The target is citrate lyase holo-[acyl-carrier protein] synthase from Amphibacillus, or a domain of it: MFSNEGSQSLKAILARREERSILINHLLDQYGISVISIKLNIPGAIKNNPMLIELFDTSIAALKAVLKTSSKMIDEYNQRDLSTGPEYHGVICSLSPKEIKKRTIHFEETTSFGRLLDVDVIDPITYRSISRTELGYAMRKCYLCDQEAKVCARAQSHPIKDLYKEIEKIIKEM

The starting design is a 79-residue minibinder: SEALELLRRLLRALASYRDDDDEYDFDYLIEAAREIFPALGIDSAEADRLVSEIARAYREGSGEPSVEELFYQLLPYAQ

Predicted starting complex, target first:
Amino acid sequence: MFSNEGSQSLKAILARREERSILINHLLDQYGISVISIKLNIPGAIKNNPMLIELFDTSIAALKAVLKTSSKMIDEYNQRDLSTGPEYHGVICSLSPKEIKKRTIHFEETTSFGRLLDVDVIDPITYRSISRTELGYAMRKCYLCDQEAKVCARAQSHPIKDLYKEIEKIIKEM
Amino acid sequence: SEALELLRRLLRALASYRDDDDEYDFDYLIEAAREIFPALGIDSAEADRLVSEIARAYREGSGEPSVEELFYQLLPYAQ
Repeated sequence: MFSNEGSQSLKAILARREERSILINHLLDQYGISVISIKLNIPGAIKNNPMLIELFDTSIAALKAVLKTSSKMIDEYNQRDLSTGPEYHGVICSLSPKEIKKRTIHFEETTSFGRLLDVDVIDPITYRSISRTELGYAMRKCYLCDQEAKVCARAQSHPIKDLYKEIEKIIKEM
Repeated sequence: SEALELLRRLLRALASYRDDDDEYDFDYLIEAAREIFPALGIDSAEADRLVSEIARAYREGSGEPSVEELFYQLLPYAQ
């Protein structure tokens, strides 16, 4: 059962990745301006439940409040019920893609829960997500140690249960 | 076939992967490979080796093996 469920879960994740890409490219083609694409930044195969939906809704509202001071969301797709995890996609104007990305990085670094979001800002010229390093920012740190999060994730340096425990702690402190 | 479709989806996902801020996105691709390769009939030792090769290639940014190379290498298993 678990291997068949794992295969079904991972098949759904692959399919969603394609669907997400199609949506983002469609929005870029239609509007010709920045797309913001937001997911949860949580390890593991199962990515949605009522607690995660509440976390996502709260986090999106907070991020949008910060962005609203200097930018405008002119279209949005809030896809909270996906079995692969809640997603938000918006078409955002009034700031350059790089300025939007800088504000999302600041949000991630100044809120207790901003780490739990994966916030992509897609450049309408290159059709690529803007990276932290191309803007001169450090890579994100691991939830549990001082290494870069990507290094720890790729090396699987920590048991997933320890990552979940830290994430639950962050959620409770919201 | 279903096996071929799964392989194609995996390879498209790898080709579209960017080394950006989503530190767990690559982890999902690796986990997907771990599930797909046995479903293609690859034994566990060879599947582990292929997964390790993919992880090394994309972590190091070498582009080797390429998506095209992986597709032709894996195609016999998807028949």

The site includes a target helix bearing Leu10, Ile13, Leu14 and Arg17, a patch around Asn41, Pro43 and Tyr143, and the basic residues Lys101, Arg140, Lys150 and Arg154. The binder meets it mainly with its first two helices and the acidic loop between them.

All structures and effects here are computed predictions, with no binding measurements behind them. Each mutant changes the template, the best binder so far, which initially is the starting design.

The first mutant, Glu23Ile with Asp25Leu, is expected to leave affinity about the same. Both helix 2 residues give up salt bridges, to the target's Arg140 and Arg17 respectively, and pack against those arginines instead. Nonpolar contact may offset the lost charge pairing, but the template stays.

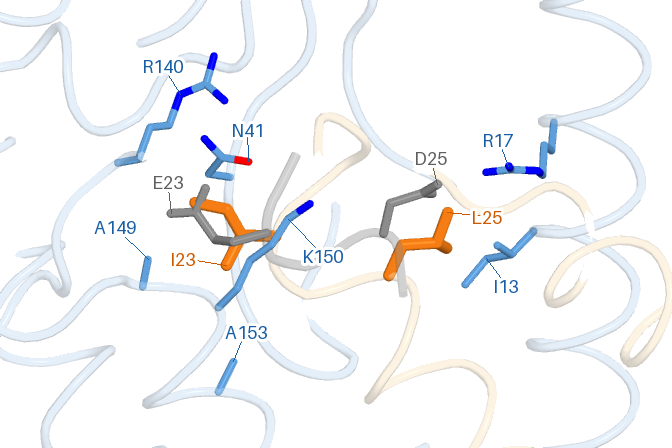
Glu23Ile and Asp25Leu near target Arg17, Asn41 and Arg140, with old side chains gray, new ones orange and target residues blue. These views use one predicted model apiece and draw its polar contacts as dashes; the discussion ignores those that don't recur across predictions.

Combining Tyr17Gly and Leu29Tyr is expected to reduce affinity. In the template, the loop's Tyr17 hydrogen-bonds to target Arg154, while Leu29 on helix 2 lies against target Arg17. The mutant cannot be placed on the target with confidence, so its contacts offer no explanation.

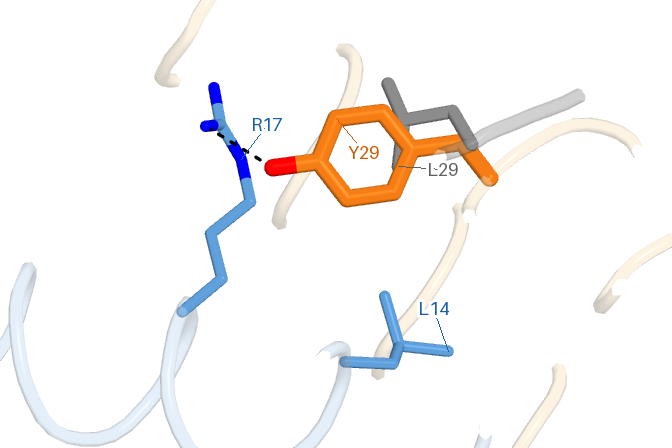
Leu29Tyr beside target Leu14 and Arg17.

Asp25Glu with Arg59Glu is expected to enhance affinity greatly. The longer Glu25 keeps the salt bridge to target Arg17 and also reaches target Ile13. On helix 3, Arg59 lay against the target's Arg154, positive against positive, whereas Glu59 forms a salt bridge with it. Better reach and better charge matching could both contribute. The binder's Ser16 and Tyr17 also gain hydrogen bonds to target Arg17, and this mutant becomes the template.

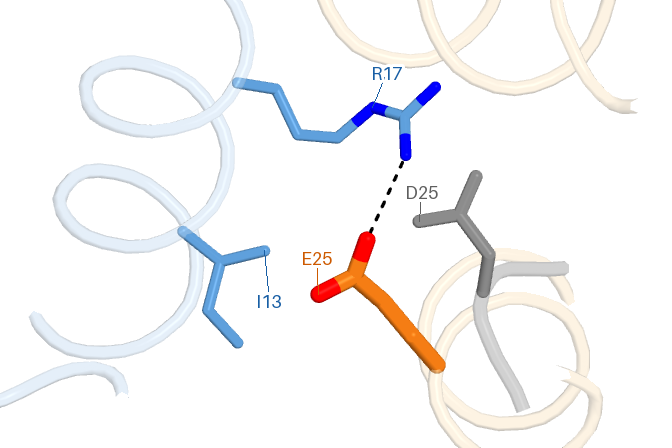
Asp25Glu with target Ile13 and Arg17.

With Asp20Gln, Glu23Tyr and Glu25Asn, a large reduction in affinity is expected. In the new template, the loop's Asp20 pairs with target Lys101 and nestles against Ser131 and Arg132; Gln20 only grazes the target's Lys150. Tyr23 retains packing but loses the salt bridge to target Arg140, and Asn25 trades the target's Arg17 and Ile13 for a hydrogen bond to Lys47. Removing these acids together probably costs too much charge pairing.

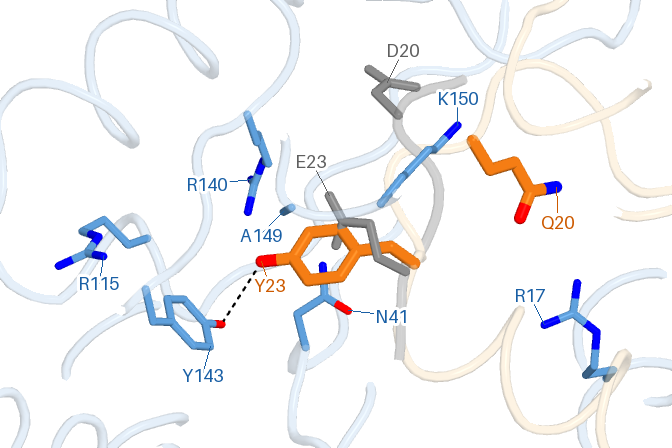
Glu23Tyr and Asp20Gln with target residues including Asn41, Arg140 and Lys150.

Asp21Lys plus Glu35Phe is also expected to reduce affinity sharply. Asp21 sits near the target's like-charged Asp120, so a lysine might seem attractive. Yet Lys21 finds no stable partner, the backbone hydrogen bond to target Arg140 disappears, and the binder shifts. Phe35, replacing a marginal contact on helix 2, makes no lasting contact either.

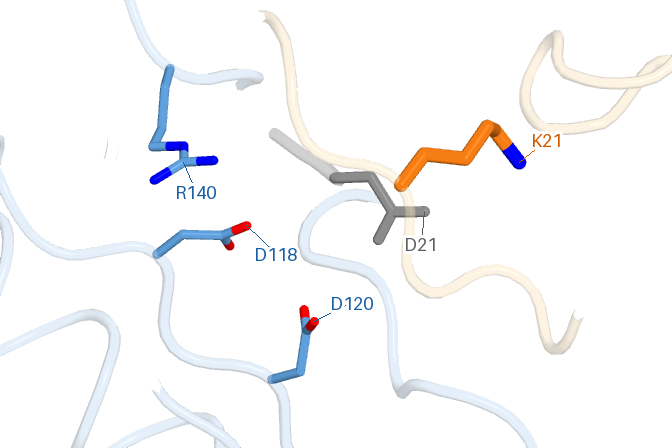
Asp21Lys near target Asp118, Asp120 and Arg140.

Affinity is expected to fall with Leu6Trp and Asp21His. On helix 1, Trp6 packs against target Lys11 and Leu14, where the leucine touched Leu10 and Lys11. His21 keeps the backbone bond to target Arg140 and adds hydrogen bonds to Asp120 and Ser129. Elsewhere, the binder's Glu25 and Ala32 lose contact with target Ile13 and Leu10, so the larger side chains may disturb the surrounding fit.

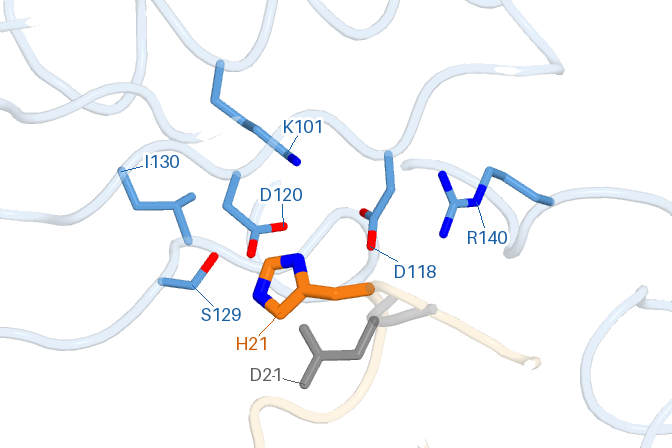
Asp21His with target Asp120, Ser129 and Arg140.

The mutant carrying Asp20Ser, Glu23Asp and Glu31Arg is expected to have reduced affinity. Asp23 preserves the glutamate's main contacts, and position 31 on helix 2 is peripheral with either residue. Ser20, however, loses the target's Lys101, Arg132 and Arg140, making only a backbone hydrogen bond to Lys150. That makes position 20 the likeliest cause.

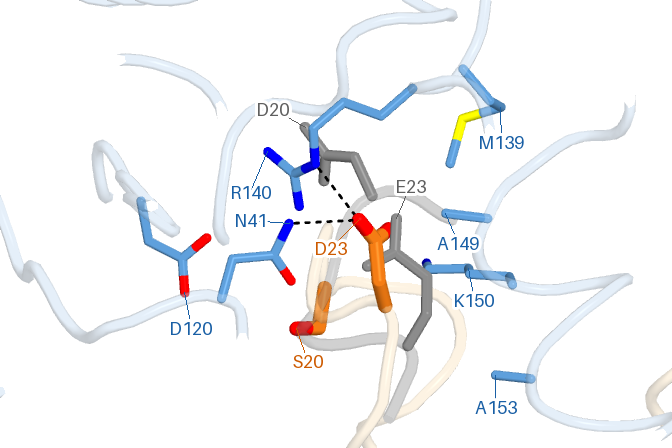
Glu23Asp and Asp20Ser with target residues including Asn41, Arg140 and Lys150.

For Asp19Glu, Asp20Phe and Asp27Glu, the expectation is again reduced affinity. Asp19 hydrogen-bonded to target Thr133 and touched Met139, but Glu19 holds no consistent contact. Phe20 abandons the aspartate's network and just brushes target Asp120. On helix 2, Glu27 adds a salt bridge to target Arg154, apparently too little to compensate for the loop.

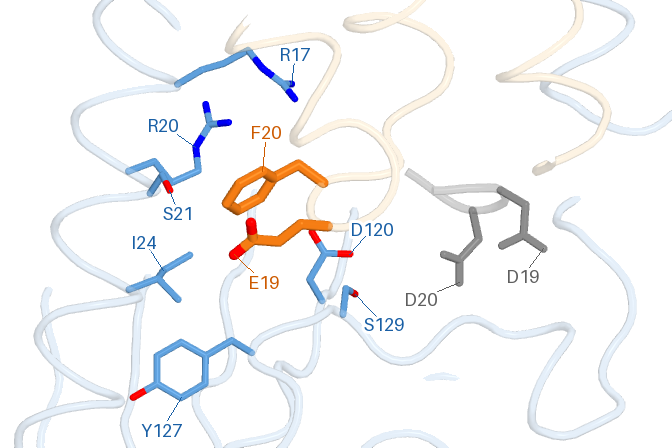
Asp20Phe and Asp19Glu near target Arg17, Asp120 and Ser129, with the old binder laid onto the new pose.

Pairing Arg9Tyr with Glu23Ile is expected to lower affinity. Tyr9 spreads across the target helix from Lys11 to Glu18, but gives up the arginine's salt bridge to Glu18. Ile23 loses its polar links to target Asn41 and Arg140. That same change was tolerated in the first mutant, so the cost may lie at position 9 or depend on the template.

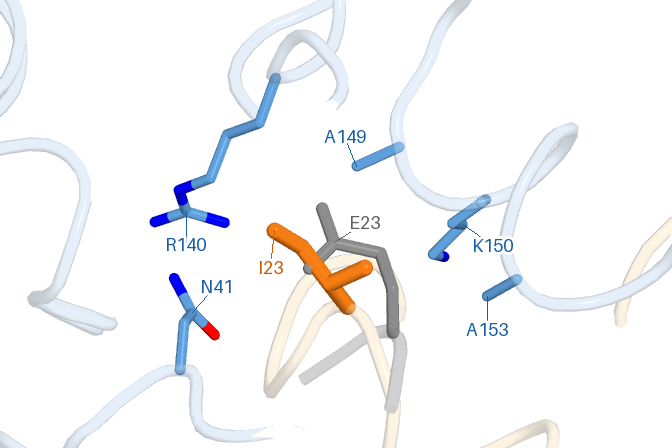
Glu23Ile among target Asn41, Arg140 and Ala149.

Leu6Val, Asp21Tyr and Asp22Gln together are expected to reduce affinity substantially. The shorter Val6 keeps target Leu10 but loses Lys11. Gln22 removes a like-charge pairing with target Asp118 and adds contacts with Lys39 and Leu40. Tyr21, though, leaves target Arg140 for Arg17, which loses its contacts with the binder's Tyr17. The loop may have little room for a large residue at position 21.

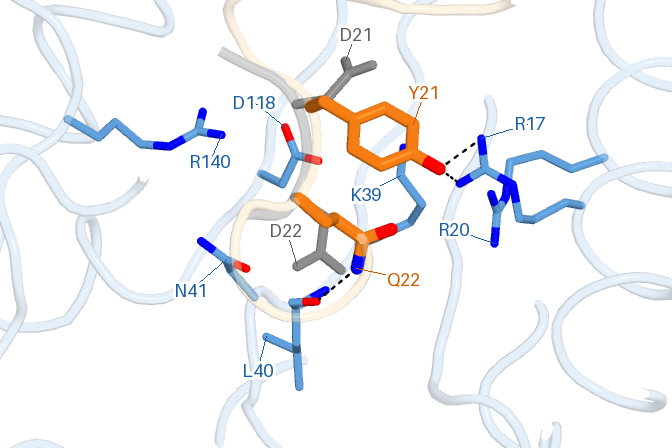
Asp22Gln and Asp21Tyr with target Arg17, Lys39, Asp118 and Arg140.

Tyr17Phe, Asp27Ala and Leu70Ile are expected to enhance affinity. Phe17 still packs against target Arg17 without the hydroxyl's hydrogen bond. Ala27 keeps the contact with target Ala153, a nonpolar neighbor that may suit it better than an acid, and position 70 on helix 4 stays off the interface. The binder's Asp19 also gains hydrogen bonds to the backbone of target Arg132 and Thr133. No single change can be credited, and all three enter the template.

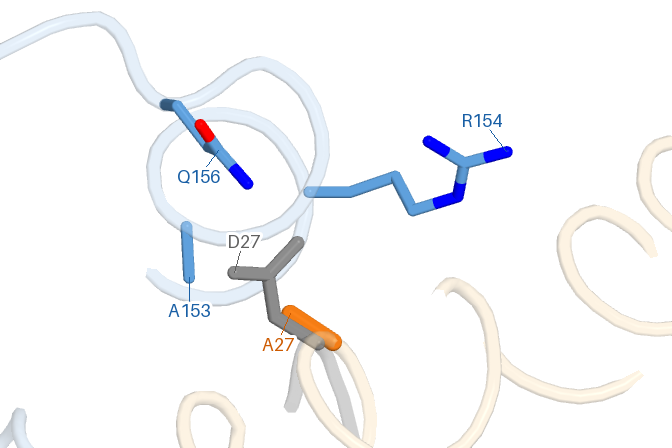
Asp27Ala beside target Ala153, Arg154 and Gln156.

An enhancement is also expected from Asp21Ser, Tyr24Phe and Ile30Glu. Ser21 keeps the backbone bond to target Arg140 while removing a negative charge near Asp118 and Asp120. On helix 2, Phe24 retains the tyrosine's packing against target Asn41, Ile42, Pro43, Tyr143 and Ala153, and adds Leu163, plausibly a better match for this largely nonpolar pocket. Ile30 had no regular partner, whereas Glu30 forms a salt bridge with target Arg154. This mutant is the new template.

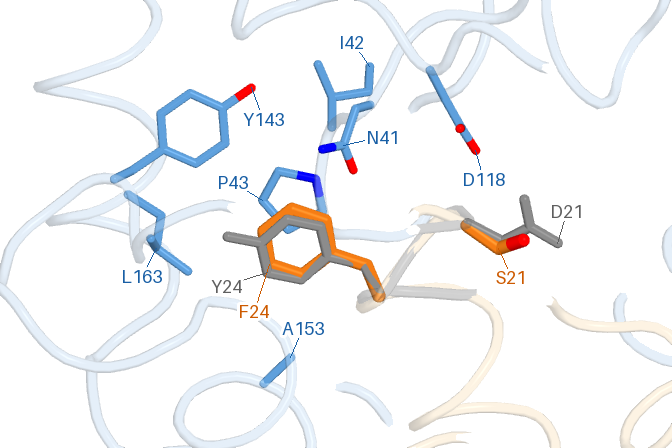
Tyr24Phe and Asp21Ser with target residues including Pro43, Asp118, Tyr143 and Leu163.

Introducing Ala13Ser, Glu46Ser and Ala55Glu is expected to reduce affinity. Ser13 on helix 1 turns a faint contact with target Arg17 into hydrogen bonding. On helix 3, Glu55 does likewise with a salt bridge to target Arg154, and position 46 remains out of contact. These apparent gains do not explain the result.

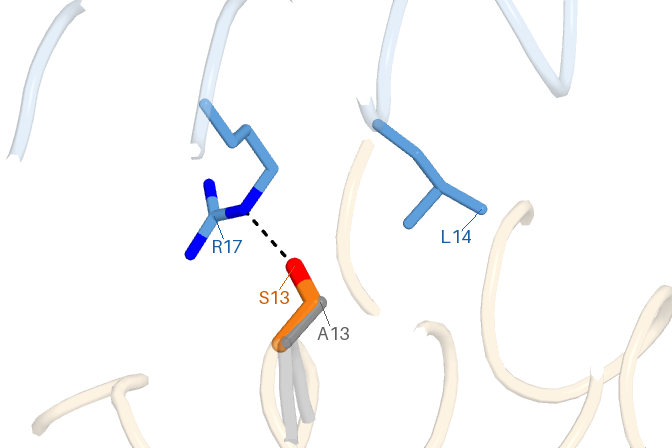
Ala13Ser next to target Leu14 and Arg17.

Reduced affinity is expected from Arg18Glu, Tyr28Phe and Tyr58Phe. The phenylalanines keep the tyrosines' contacts, with target Leu10 and Ile13 for position 28 and Lys150 for position 58. In the loop, Glu18 turns a like-charge encounter with target Arg128 into a salt bridge, but forfeits the arginine's links to target Glu134 and the Ser129 backbone. The trade may be a poor one, though the lost hydroxyls could also matter.

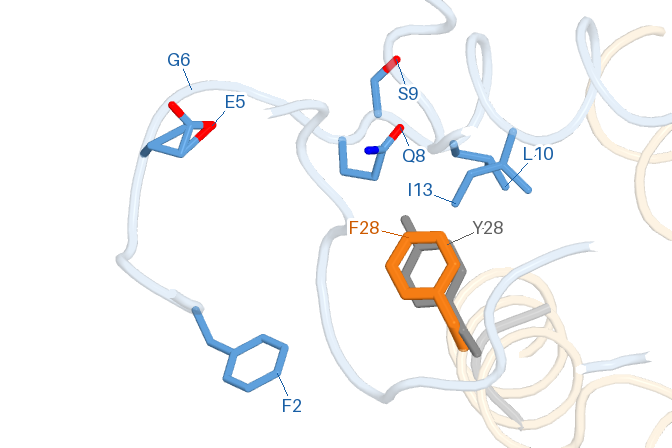
Tyr28Phe with target residues including Leu10 and Ile13.

Leu10Val, Ser16Thr and Ser62Gly are expected to make little difference to affinity. On helix 1, Val10 still touches the target's Leu10 and Leu14, and Thr16 still hydrogen-bonds to target Arg17. Loop position 62 has no stable contact either way. The template is kept.

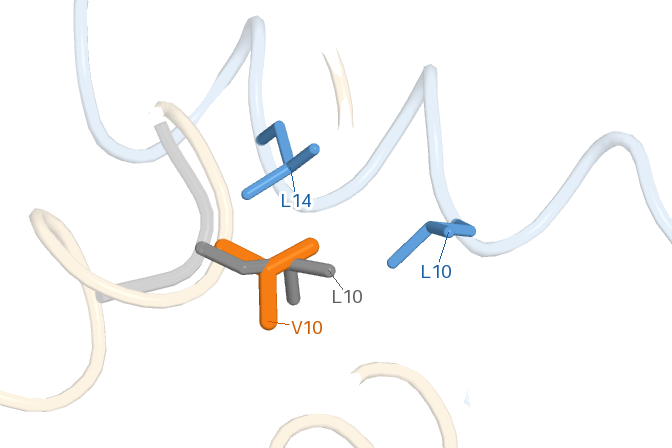
The binder's Leu10Val against target Leu10 and Leu14.

The best design therefore carries Tyr17Phe, Asp21Ser, Tyr24Phe, Asp25Glu, Asp27Ala, Ile30Glu, Arg59Glu and Leu70Ile. Its interface is confidently modelled, and its expected affinity is far above that of the starting design.

Its sequence is: SEALELLRRLLRALASFRDDSDEFEFAYLEEAAREIFPALGIDSAEADRLVSEIARAYEEGSGEPSVEEIFYQLLPYAQ

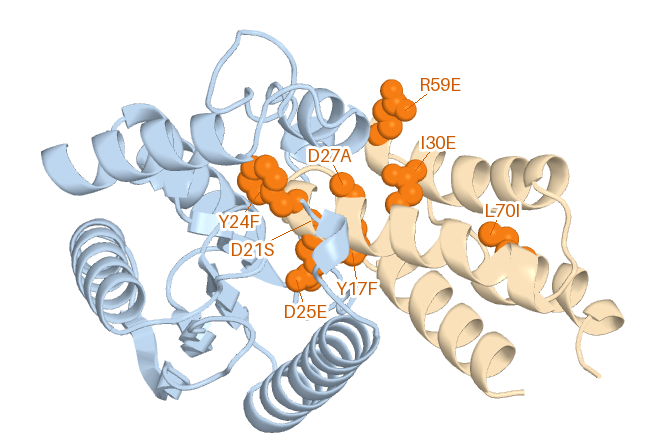
The final complex, with the target pale blue, the binder pale orange and side chains that differ from the start as orange spheres.

For this target, the predictions favor well-placed acids against the basic residues: binder Asp20 for Lys101, Glu25 for Arg17, and Glu30 and Glu59 for Arg154. Binder Glu23 pairs with target Arg115 and Arg140, although isoleucine was tolerated there once. They also favor nonpolar packing, with binder Phe24 in the pocket by target Pro43 and Leu163, Phe17 against target Arg17, a small Ala27 against target Ala153, and aliphatic residues at binder positions 6 and 10 along the target's Leu10 and Leu14.

The binder's loop appears to do best with Arg18, Asp19 and Asp20 intact and a small, neutral residue at position 21. The predictions argue against replacing Asp20, putting bulk at position 21, stripping several acids at once, or crowding in yet another acid by target Arg154 at position 55. Because the changes came in groups, each of these preferences is an inference.